The target is an ArsR-type helix-turn-helix domain protein from Pseudomonadota. Its binding site combines charged helical surfaces with neighbouring strands and proline-rich loops.

Target sequence: MSTKSDILDLLRRQPLTVAQLCERLGVTRNAVNVQLKQLEAEGLVRRGTQKERGVVGKPPSTFEAAPGSEDIASAAYRAVLLAVLSATKATSGPETLRDILEKAGRGLAASLDDTGPRDFDSRLRKAMAMVDALGASTEAVPQPGGIMVRNYSCPVGGAVREEPCVCEAMAAFFSEATGCPASEYCLREDRLICQYFIRTDLPVA

The starting design is a helical minibinder of 79 residues: GHGSIESAIDRVARRFGVDPARLERFFERFMAAFDLDREHRERNFQSYLRWAARRAGNAEQLDRLLERLVEAHERHHHQ

Here is the predicted structure of the unmutated complex.
């Protein structure tokens, strides 16, 4: 049982001060402050608006769950995604699962802004910006024949380890976004590094 | 596995009315160029095959795209 998880659960219910968190959890102020600092850095909690005026001196800060934090912190999304992938594979086979995942990846590309310059670099920048907004940390590395896009912080890493076809969905996303063929080169040995090679050395038309 | 690549080749061959052996020769050439372990190479070829199939309007265009893909792969991935 994690003190970090307990703090987040309490703050989703109502804003609380550090003193109130200590009281409810039976833990020290230092333990709470360490976890709050980490939760703030992860974007899961924020400082609340101070409204108390009857207290002499500086009123204590309240904390609350950050807007949208239920989506980021929810293990249920991972569990449901894995269950759907597993059920799809069991029902329709791995080829159908791959087709669905590639279609989903191409579908994500459809939400990209298609105005402005349409050259490869502009399209790649927009695709990388979307993935970074979802919690990734991407870098474009020139390689012979194209560009390797590396993601050092995969927001769906648990799904990738359980179902490697998820990497093919992201390769399909980059392929659709840039108009170039792309393939996955993910490294899964020690640290998960999601990477996709986008070929720019082929005629597009 | 093995069935996955064979299935992908058969589907594309049927769609374009081409001999699956032709696509298998592209696969064999792609696998002969060293890049990654065998599993990555197979998955990467499948991705390129599907990409080419989506872009090609006929068998001649499919063949041309695959030839260019495999040639580019051979140029950049032997050591």
């Amino acid at each position: 049982m994690s003190t970090k998880s307990d703090i987040l659960d309490l703050l989703r219910r109502q804003p609380l001060t550090v003193a109130q968190l200590c009281e409810r959890l039976g833990v020290t102020r230092n333990a709470v402050n360490v976890q709050l600092k980490q939760l703030e850095a992860e974007g899961l909690v924020r400082r609340g608006t101070q409204k108390e005026r009857g207290v002499v001196g500086k009123p204590p800060s309240t904390f609350e769950a950050a807007p949208g934090s239920e989506d980021i912190a929810s293990a249920a999304y991972r569990a449901v995604l894995l269950a759907v992938l597993s059920a799809t594979k069991a029902t329709s086979g791995p080829e159908t699962l791959r087709d669905i995942l590639e279609k989903a990846g191409r579908g994500l590309a459809a939400s990209l802004d298609d105005t402005g310059p349409r050259d490869f670099d502009s399209r790649l920048r927009k695709a990388m910006a979307m993935v970074d907004a979802l919690g990734a940390s991407t870098e474009a590395v020139p390689q012979p024949g194209g560009i390797m896009v590396r993601n050092y912080s995969c927001p769906v890493g648990g799904a990738v380890r359980e179902e490697p076809c998820v990497c093919e969905a992201m390769a399909a996303f980059f392929s659709e976004a840039t108009g170039c063929p792309a393939s996955e080169y993910c490294l899964r040995e020690d640290r998960l590094i999601c990477q996709y090679f986008i070929r720019t050395d082929l005629p597009v038309a | 596995g093995h069935g996955s690549i064979e299935s992908a080749i058969d589907r594309v061959a049927r769609r374009f009315g081409v001999d699956p052996a032709r696509l298998e020769r592209f696969f064999e050439r792609f696998m002969a160029a060293f890049d990654l372990d065998r599993e990555h190479r197979e998955r990467n070829f499948q991705s390129y095959l599907r990409w080419a199939a989506r872009r090609a309007g006929n068998a001649e265009q499919l063949d041309r795209l695959l030839e260019r893909l495999v040639e580019a792969h051979e140029r950049h991935h032997h050591q």

All structures and binding outcomes here come from computational prediction, not from measurement. Each candidate is made from the best design so far, called the baseline, and compared with it. Mutations always refer to the binder.

What happens when H40R, E67R and L69I are made together?

Prediction: This candidate is predicted to diminish binding. In the baseline, binder His40 rests against target Tyr185 and hydrogen-bonds to the backbone of Cys186. Binder Leu69 lies against target Leu202, while Glu67 has no stable partner. A long, charged arginine may fit poorly in the histidine's place, but the candidate cannot be positioned reliably and no single mutation can be blamed.

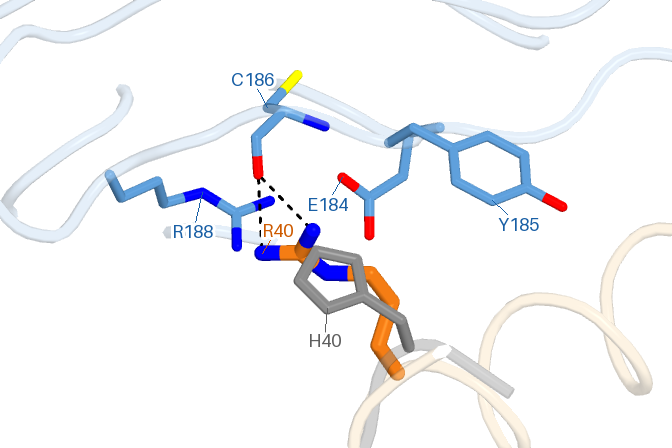
H40R near target Glu184, Tyr185 and Cys186, with the old side chain in gray, the new one in orange and target residues in blue. Dashes in these pictures mark polar contacts in a single prediction; the description keeps to bonds found in a majority of the models.

What does H76Q do in the binder's fourth helix?

Prediction: Binding is predicted to stay about the same. His76 sits against target Pro144 and Gly145 and hydrogen-bonds to Asp201. Glutamine instead leans on target Phe197 and hydrogen-bonds to Arg199, while binder Asn44 loses contact with target Tyr185. One polar arrangement seems to stand in for another, and the baseline is retained.

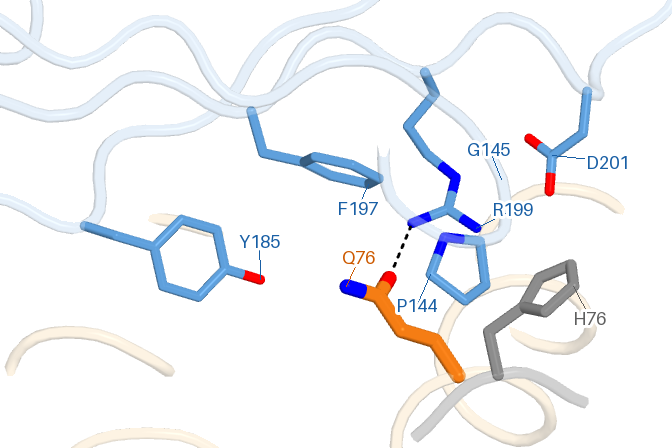
H76Q with target Pro144, Gly145, Phe197, Arg199 and Asp201.

How does the third helix respond to R43E, S47D and R50G?

Prediction: Together they are predicted to diminish binding, and the binder's placement becomes uncertain. Binder Arg43 normally forms a salt bridge with target Glu184, and Arg50 does so with Glu102 and Glu168. Ser47 only grazes target Glu102 and Ala182. Removing these positive charges and adding negative ones plausibly repels this acidic surface, and glycine may also loosen the helix.

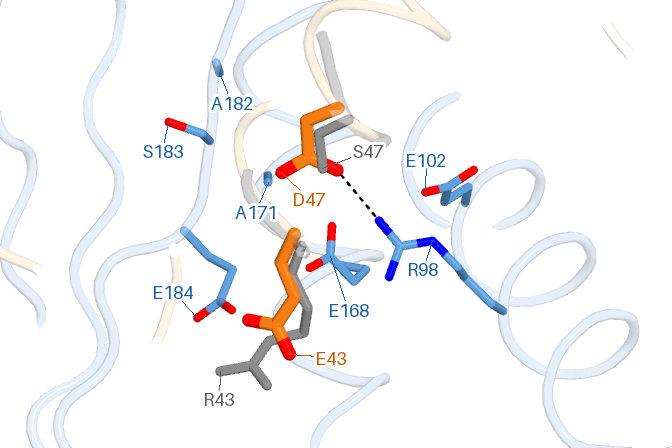
S47D and R43E among target Arg98, Glu102, Glu168 and Glu184.

What follows from combining R11Q, Y48W and R75Q?

Prediction: The combination is predicted to diminish binding sharply. Binder Arg11 pairs with target Asp99, and Arg75 brushes Asp201. Binder Tyr48 nestles against target Pro181, Ser183 and Arg199 and hydrogen-bonds to Ser183. Tryptophan is bulkier and lacks the hydroxyl, while the glutamines cannot form salt bridges. Any of these could matter, and there is no dependable model of the complex to separate them.

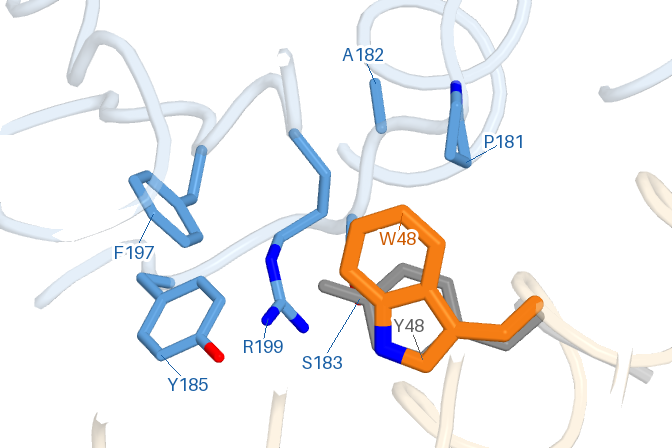
Y48W beside target Pro181, Ser183 and Arg199.

What is the effect of G3P and S4A in the first helix, with R68Q in the fourth?

Prediction: This set is predicted to boost binding. Position 3 has no lasting target contact before or after, Ala4 gives up the serine's hydrogen bond to target Arg98, and Gln68 touches target Pro203 as the arginine did. Binder Arg50 also stops resting against target Glu102. These contacts do not explain the gain, although proline and alanine might steady the start of the helix. All three mutations enter the baseline.

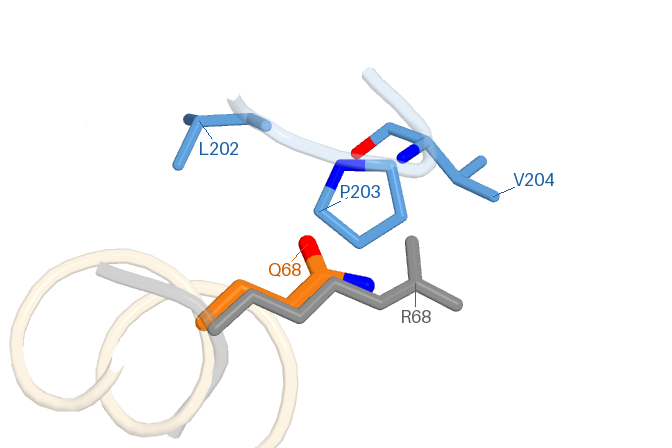
R68Q next to target Leu202, Pro203 and Val204.

What if a binder loop carries L36V?

Prediction: The mutation is predicted to boost binding. Valine touches target Tyr185 just as leucine does, but nearby binder His40 changes partners. It leaves the backbone of target Cys186 and settles against Glu184, hydrogen-bonding to both its side chain and its backbone. The shorter valine may let the histidine sit more favorably on this strand. L36V is carried forward.

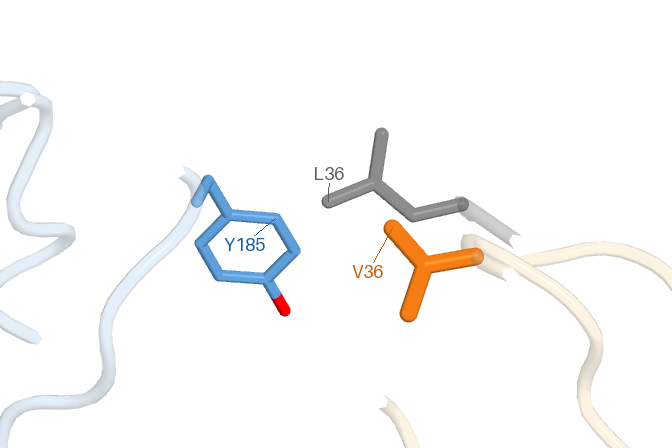
L36V beside target Tyr185.

How does N44H fare in the third helix?

Prediction: It is predicted to diminish binding. Like asparagine, histidine touches target Ser183 and hydrogen-bonds to the Glu184 backbone, and it also reaches Tyr185. Other contacts appear, including a salt bridge from binder Arg11 to target Asp99, but binder His40 loses its hold on target Glu184. The larger ring may disturb its neighbour one helical turn away, so Asn44 stays.

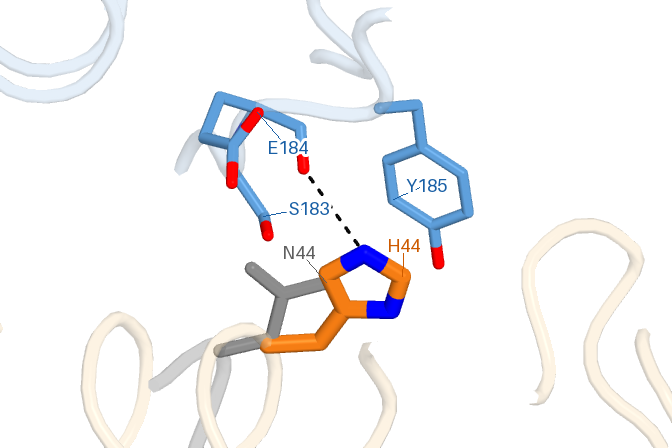
N44H alongside target Ser183, Glu184 and Tyr185.

What comes of R43E, R75M and H76Y together?

Prediction: A large drop in binding is predicted, with no trustworthy placement of the binder. In this baseline, Arg43 forms salt bridges with target Glu168 and Glu184, Arg75 pairs with target Asp201, and His76 hydrogen-bonds to that same aspartate. Glutamate would face like charges, and methionine cannot keep a salt bridge. Both candidates containing R43E do poorly, which is suggestive, but neither tests it alone.

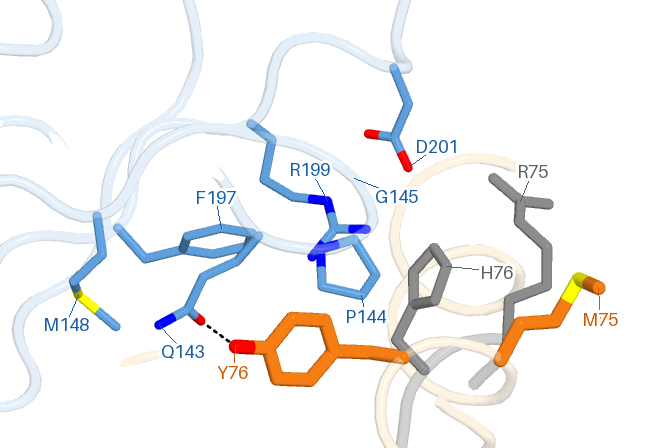
H76Y and R75M near target Pro144, Phe197, Arg199 and Asp201.

Where do H40Q, R50K and H76Q leave the design?

Prediction: Predicted binding is essentially unchanged. Gln40 keeps a hydrogen bond to the side chain of target Glu184, but not the backbone bond or the contact with Tyr185. Lys50 preserves the arginine's salt bridges to target Asp99 and Glu102 while losing Glu95. Gln76 again turns toward target Phe197 and Arg199. Enough polar and charged character seems to survive, though opposing effects could also cancel. The baseline stands.

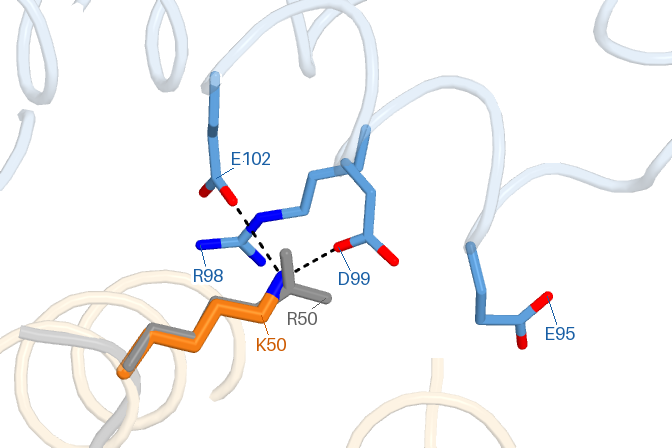
R50K among target Glu95, Arg98, Asp99 and Glu102.

What results from R54H, L69I and H76Q?

Prediction: These mutations are predicted to diminish binding. His54 hydrogen-bonds to target Arg106 and avoids the arginine's like-charge encounter there, but forfeits a salt bridge to Glu176. Leu69 fits against target Pro181 and Leu202, whereas isoleucine only skims Leu202. Gln76 shifts as before. Since H76Q makes little difference alone on an earlier baseline, suspicion falls on the other mutations, without singling out either.

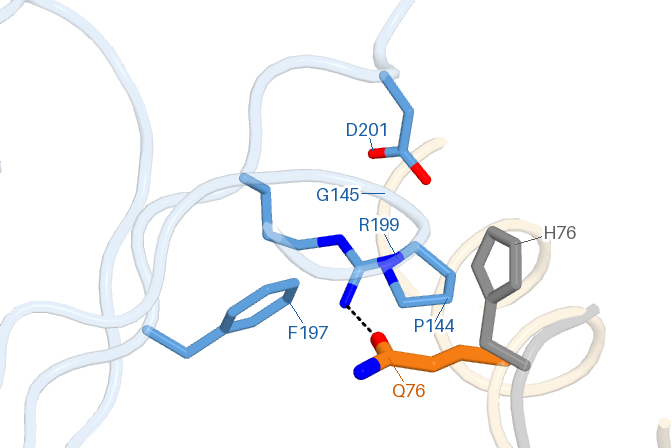
H76Q shown with target Pro144, Phe197, Arg199 and Asp201.

What do R43W, N44H and R50W do to the third helix?

Prediction: They are predicted to diminish binding severely. The original arginines pair with target Glu168 and Glu184 from position 43, and with Glu95, Asp99 and Glu102 from position 50. Bulky, uncharged tryptophans cannot replace those salt bridges, and N44H is already unfavorable alone. That is a plausible account, but the new complex is too uncertain for its contacts to be read.

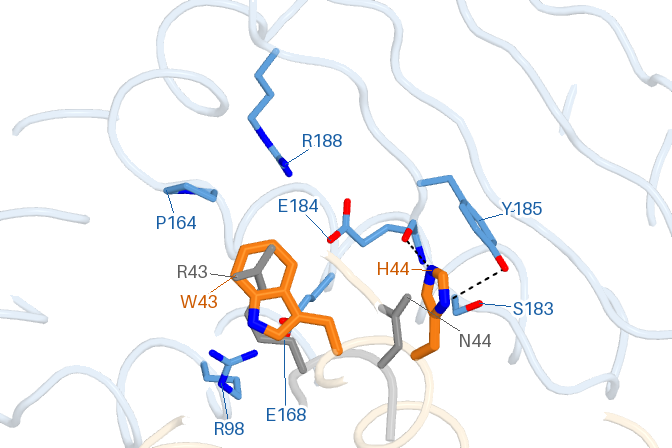
R43W and N44H near target Glu168, Ser183, Glu184 and Tyr185.

What does H73Y change in the fourth helix?

Prediction: This single mutation is predicted to diminish binding greatly. His73 makes only glancing contact with target Arg199, and tyrosine adds a similarly faint touch on Tyr185. Elsewhere, binder Asp35 stops resting on target Tyr185, and binder His40 trades its hydrogen bonds with target Glu184 for the Cys186 backbone. The larger ring may unsettle this part of the interface, though the contacts hardly account for so large a loss.

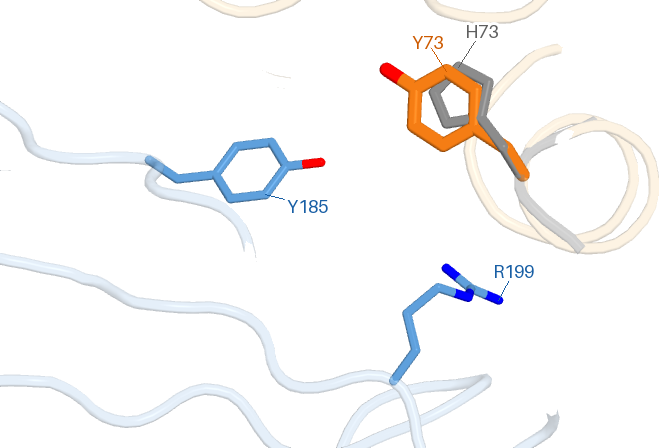
H73Y with target Tyr185 and Arg199.

How do R50K, N58S and A72G play out together?

Prediction: The candidate is predicted to boost binding. Lys50 keeps salt bridges to target Asp99 and Glu102, and binder Gln46 now hydrogen-bonds to Glu95, which the lysine leaves free. Loop position 58 has no persistent target contact either way. Ala72 rests on target Arg199, whereas glycine only grazes Arg199 and Asp201.

Binder Tyr48 gains contact with target Arg199, and Gln68 with Leu202, while binder Arg75 and His76 release target Asp201. Removing the alanine's methyl group may let the fourth helix resettle, but no mutation is isolated here. All three join the baseline.

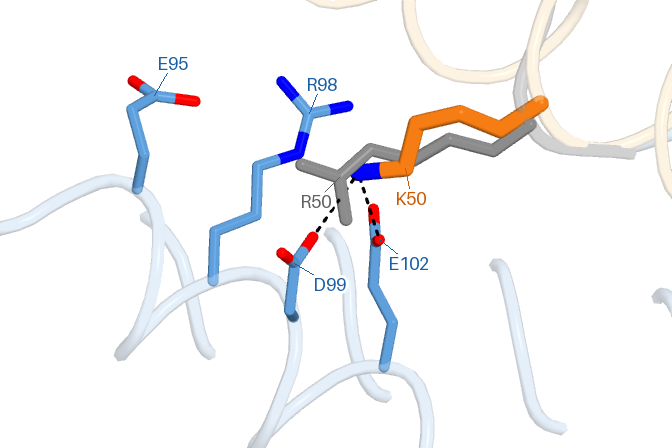
R50K facing target Glu95, Arg98, Asp99 and Glu102.

What happens with L69F in the fourth helix?

Prediction: It is predicted to diminish binding substantially. Phenylalanine keeps the backbone hydrogen bond to target Arg199 and the contact with Leu202, but loses leucine's contact with Pro181. Binder Gln68 also parts from target Leu202. Isoleucine likewise misses Pro181, so this spot appears to need leucine's shape as well as its hydrophobicity. Leu69 remains.

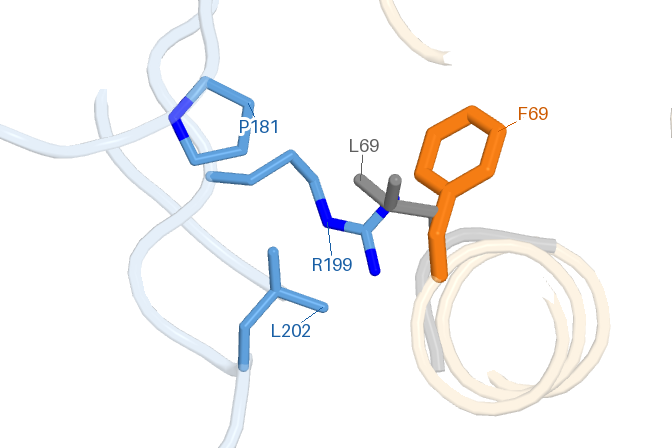
L69F among target Pro181, Arg199 and Leu202.

How does N44H behave on the current baseline?

Prediction: Once more it is predicted to diminish binding. Histidine retains asparagine's contacts with target Ser183 and Glu184 and adds Tyr185, and binder His76 picks up target Gly145. Yet binder His40 again loses its hydrogen bonds to target Glu184. The repetition supports the idea that a ring at position 44 interferes with His40, and the mutation is not kept.

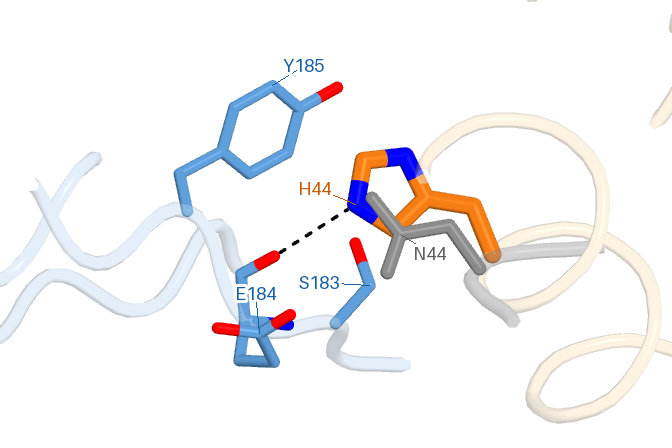
N44H next to target Ser183, Glu184 and Tyr185.

The best design overall carries G3P, S4A, L36V, R50K, N58S, R68Q and A72G. It is predicted to bind far better than the starting design, and its interface is modelled with confidence.

Final sequence: GHPAIESAIDRVARRFGVDPARLERFFERFMAAFDVDREHRERNFQSYLKWAARRAGSAEQLDRLLEQLVEGHERHHHQ

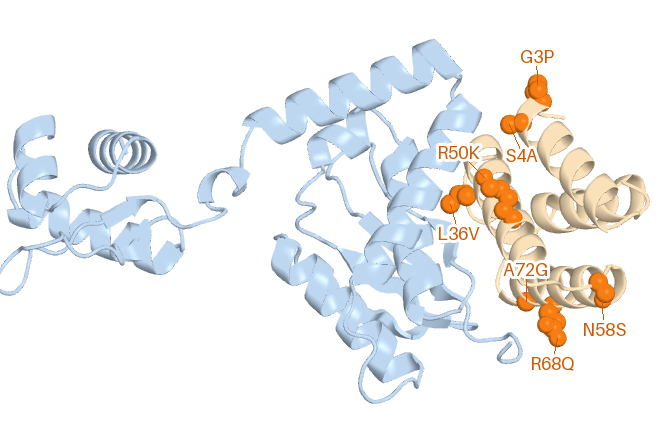
The final complex, with the target in pale blue, the binder in pale orange and the side chains that differ from the start as orange spheres.

For this target, the predictions favor a binder whose third helix presents positive charge to the acidic surface: Arg43 toward target Glu168 and Glu184, and lysine or arginine at position 50 toward Asp99 and Glu102. Along the target's Ser183 to Tyr185 stretch, they favor compact Val36, Asn44 and a hydrogen-bonding residue such as His40 that can engage Glu184. Binder Tyr48, Trp51 and Leu69 cover target Pro181, with the tryptophan and leucine also meeting Leu202. Position 76 accepts histidine or glutamine.

The clearest changes to avoid are histidine at position 44, phenylalanine at 69 and tyrosine at 73, each predicted to diminish binding on its own. Acidic or uncharged replacements at 43 and 50 also look unfavorable, although they are tested only in combinations.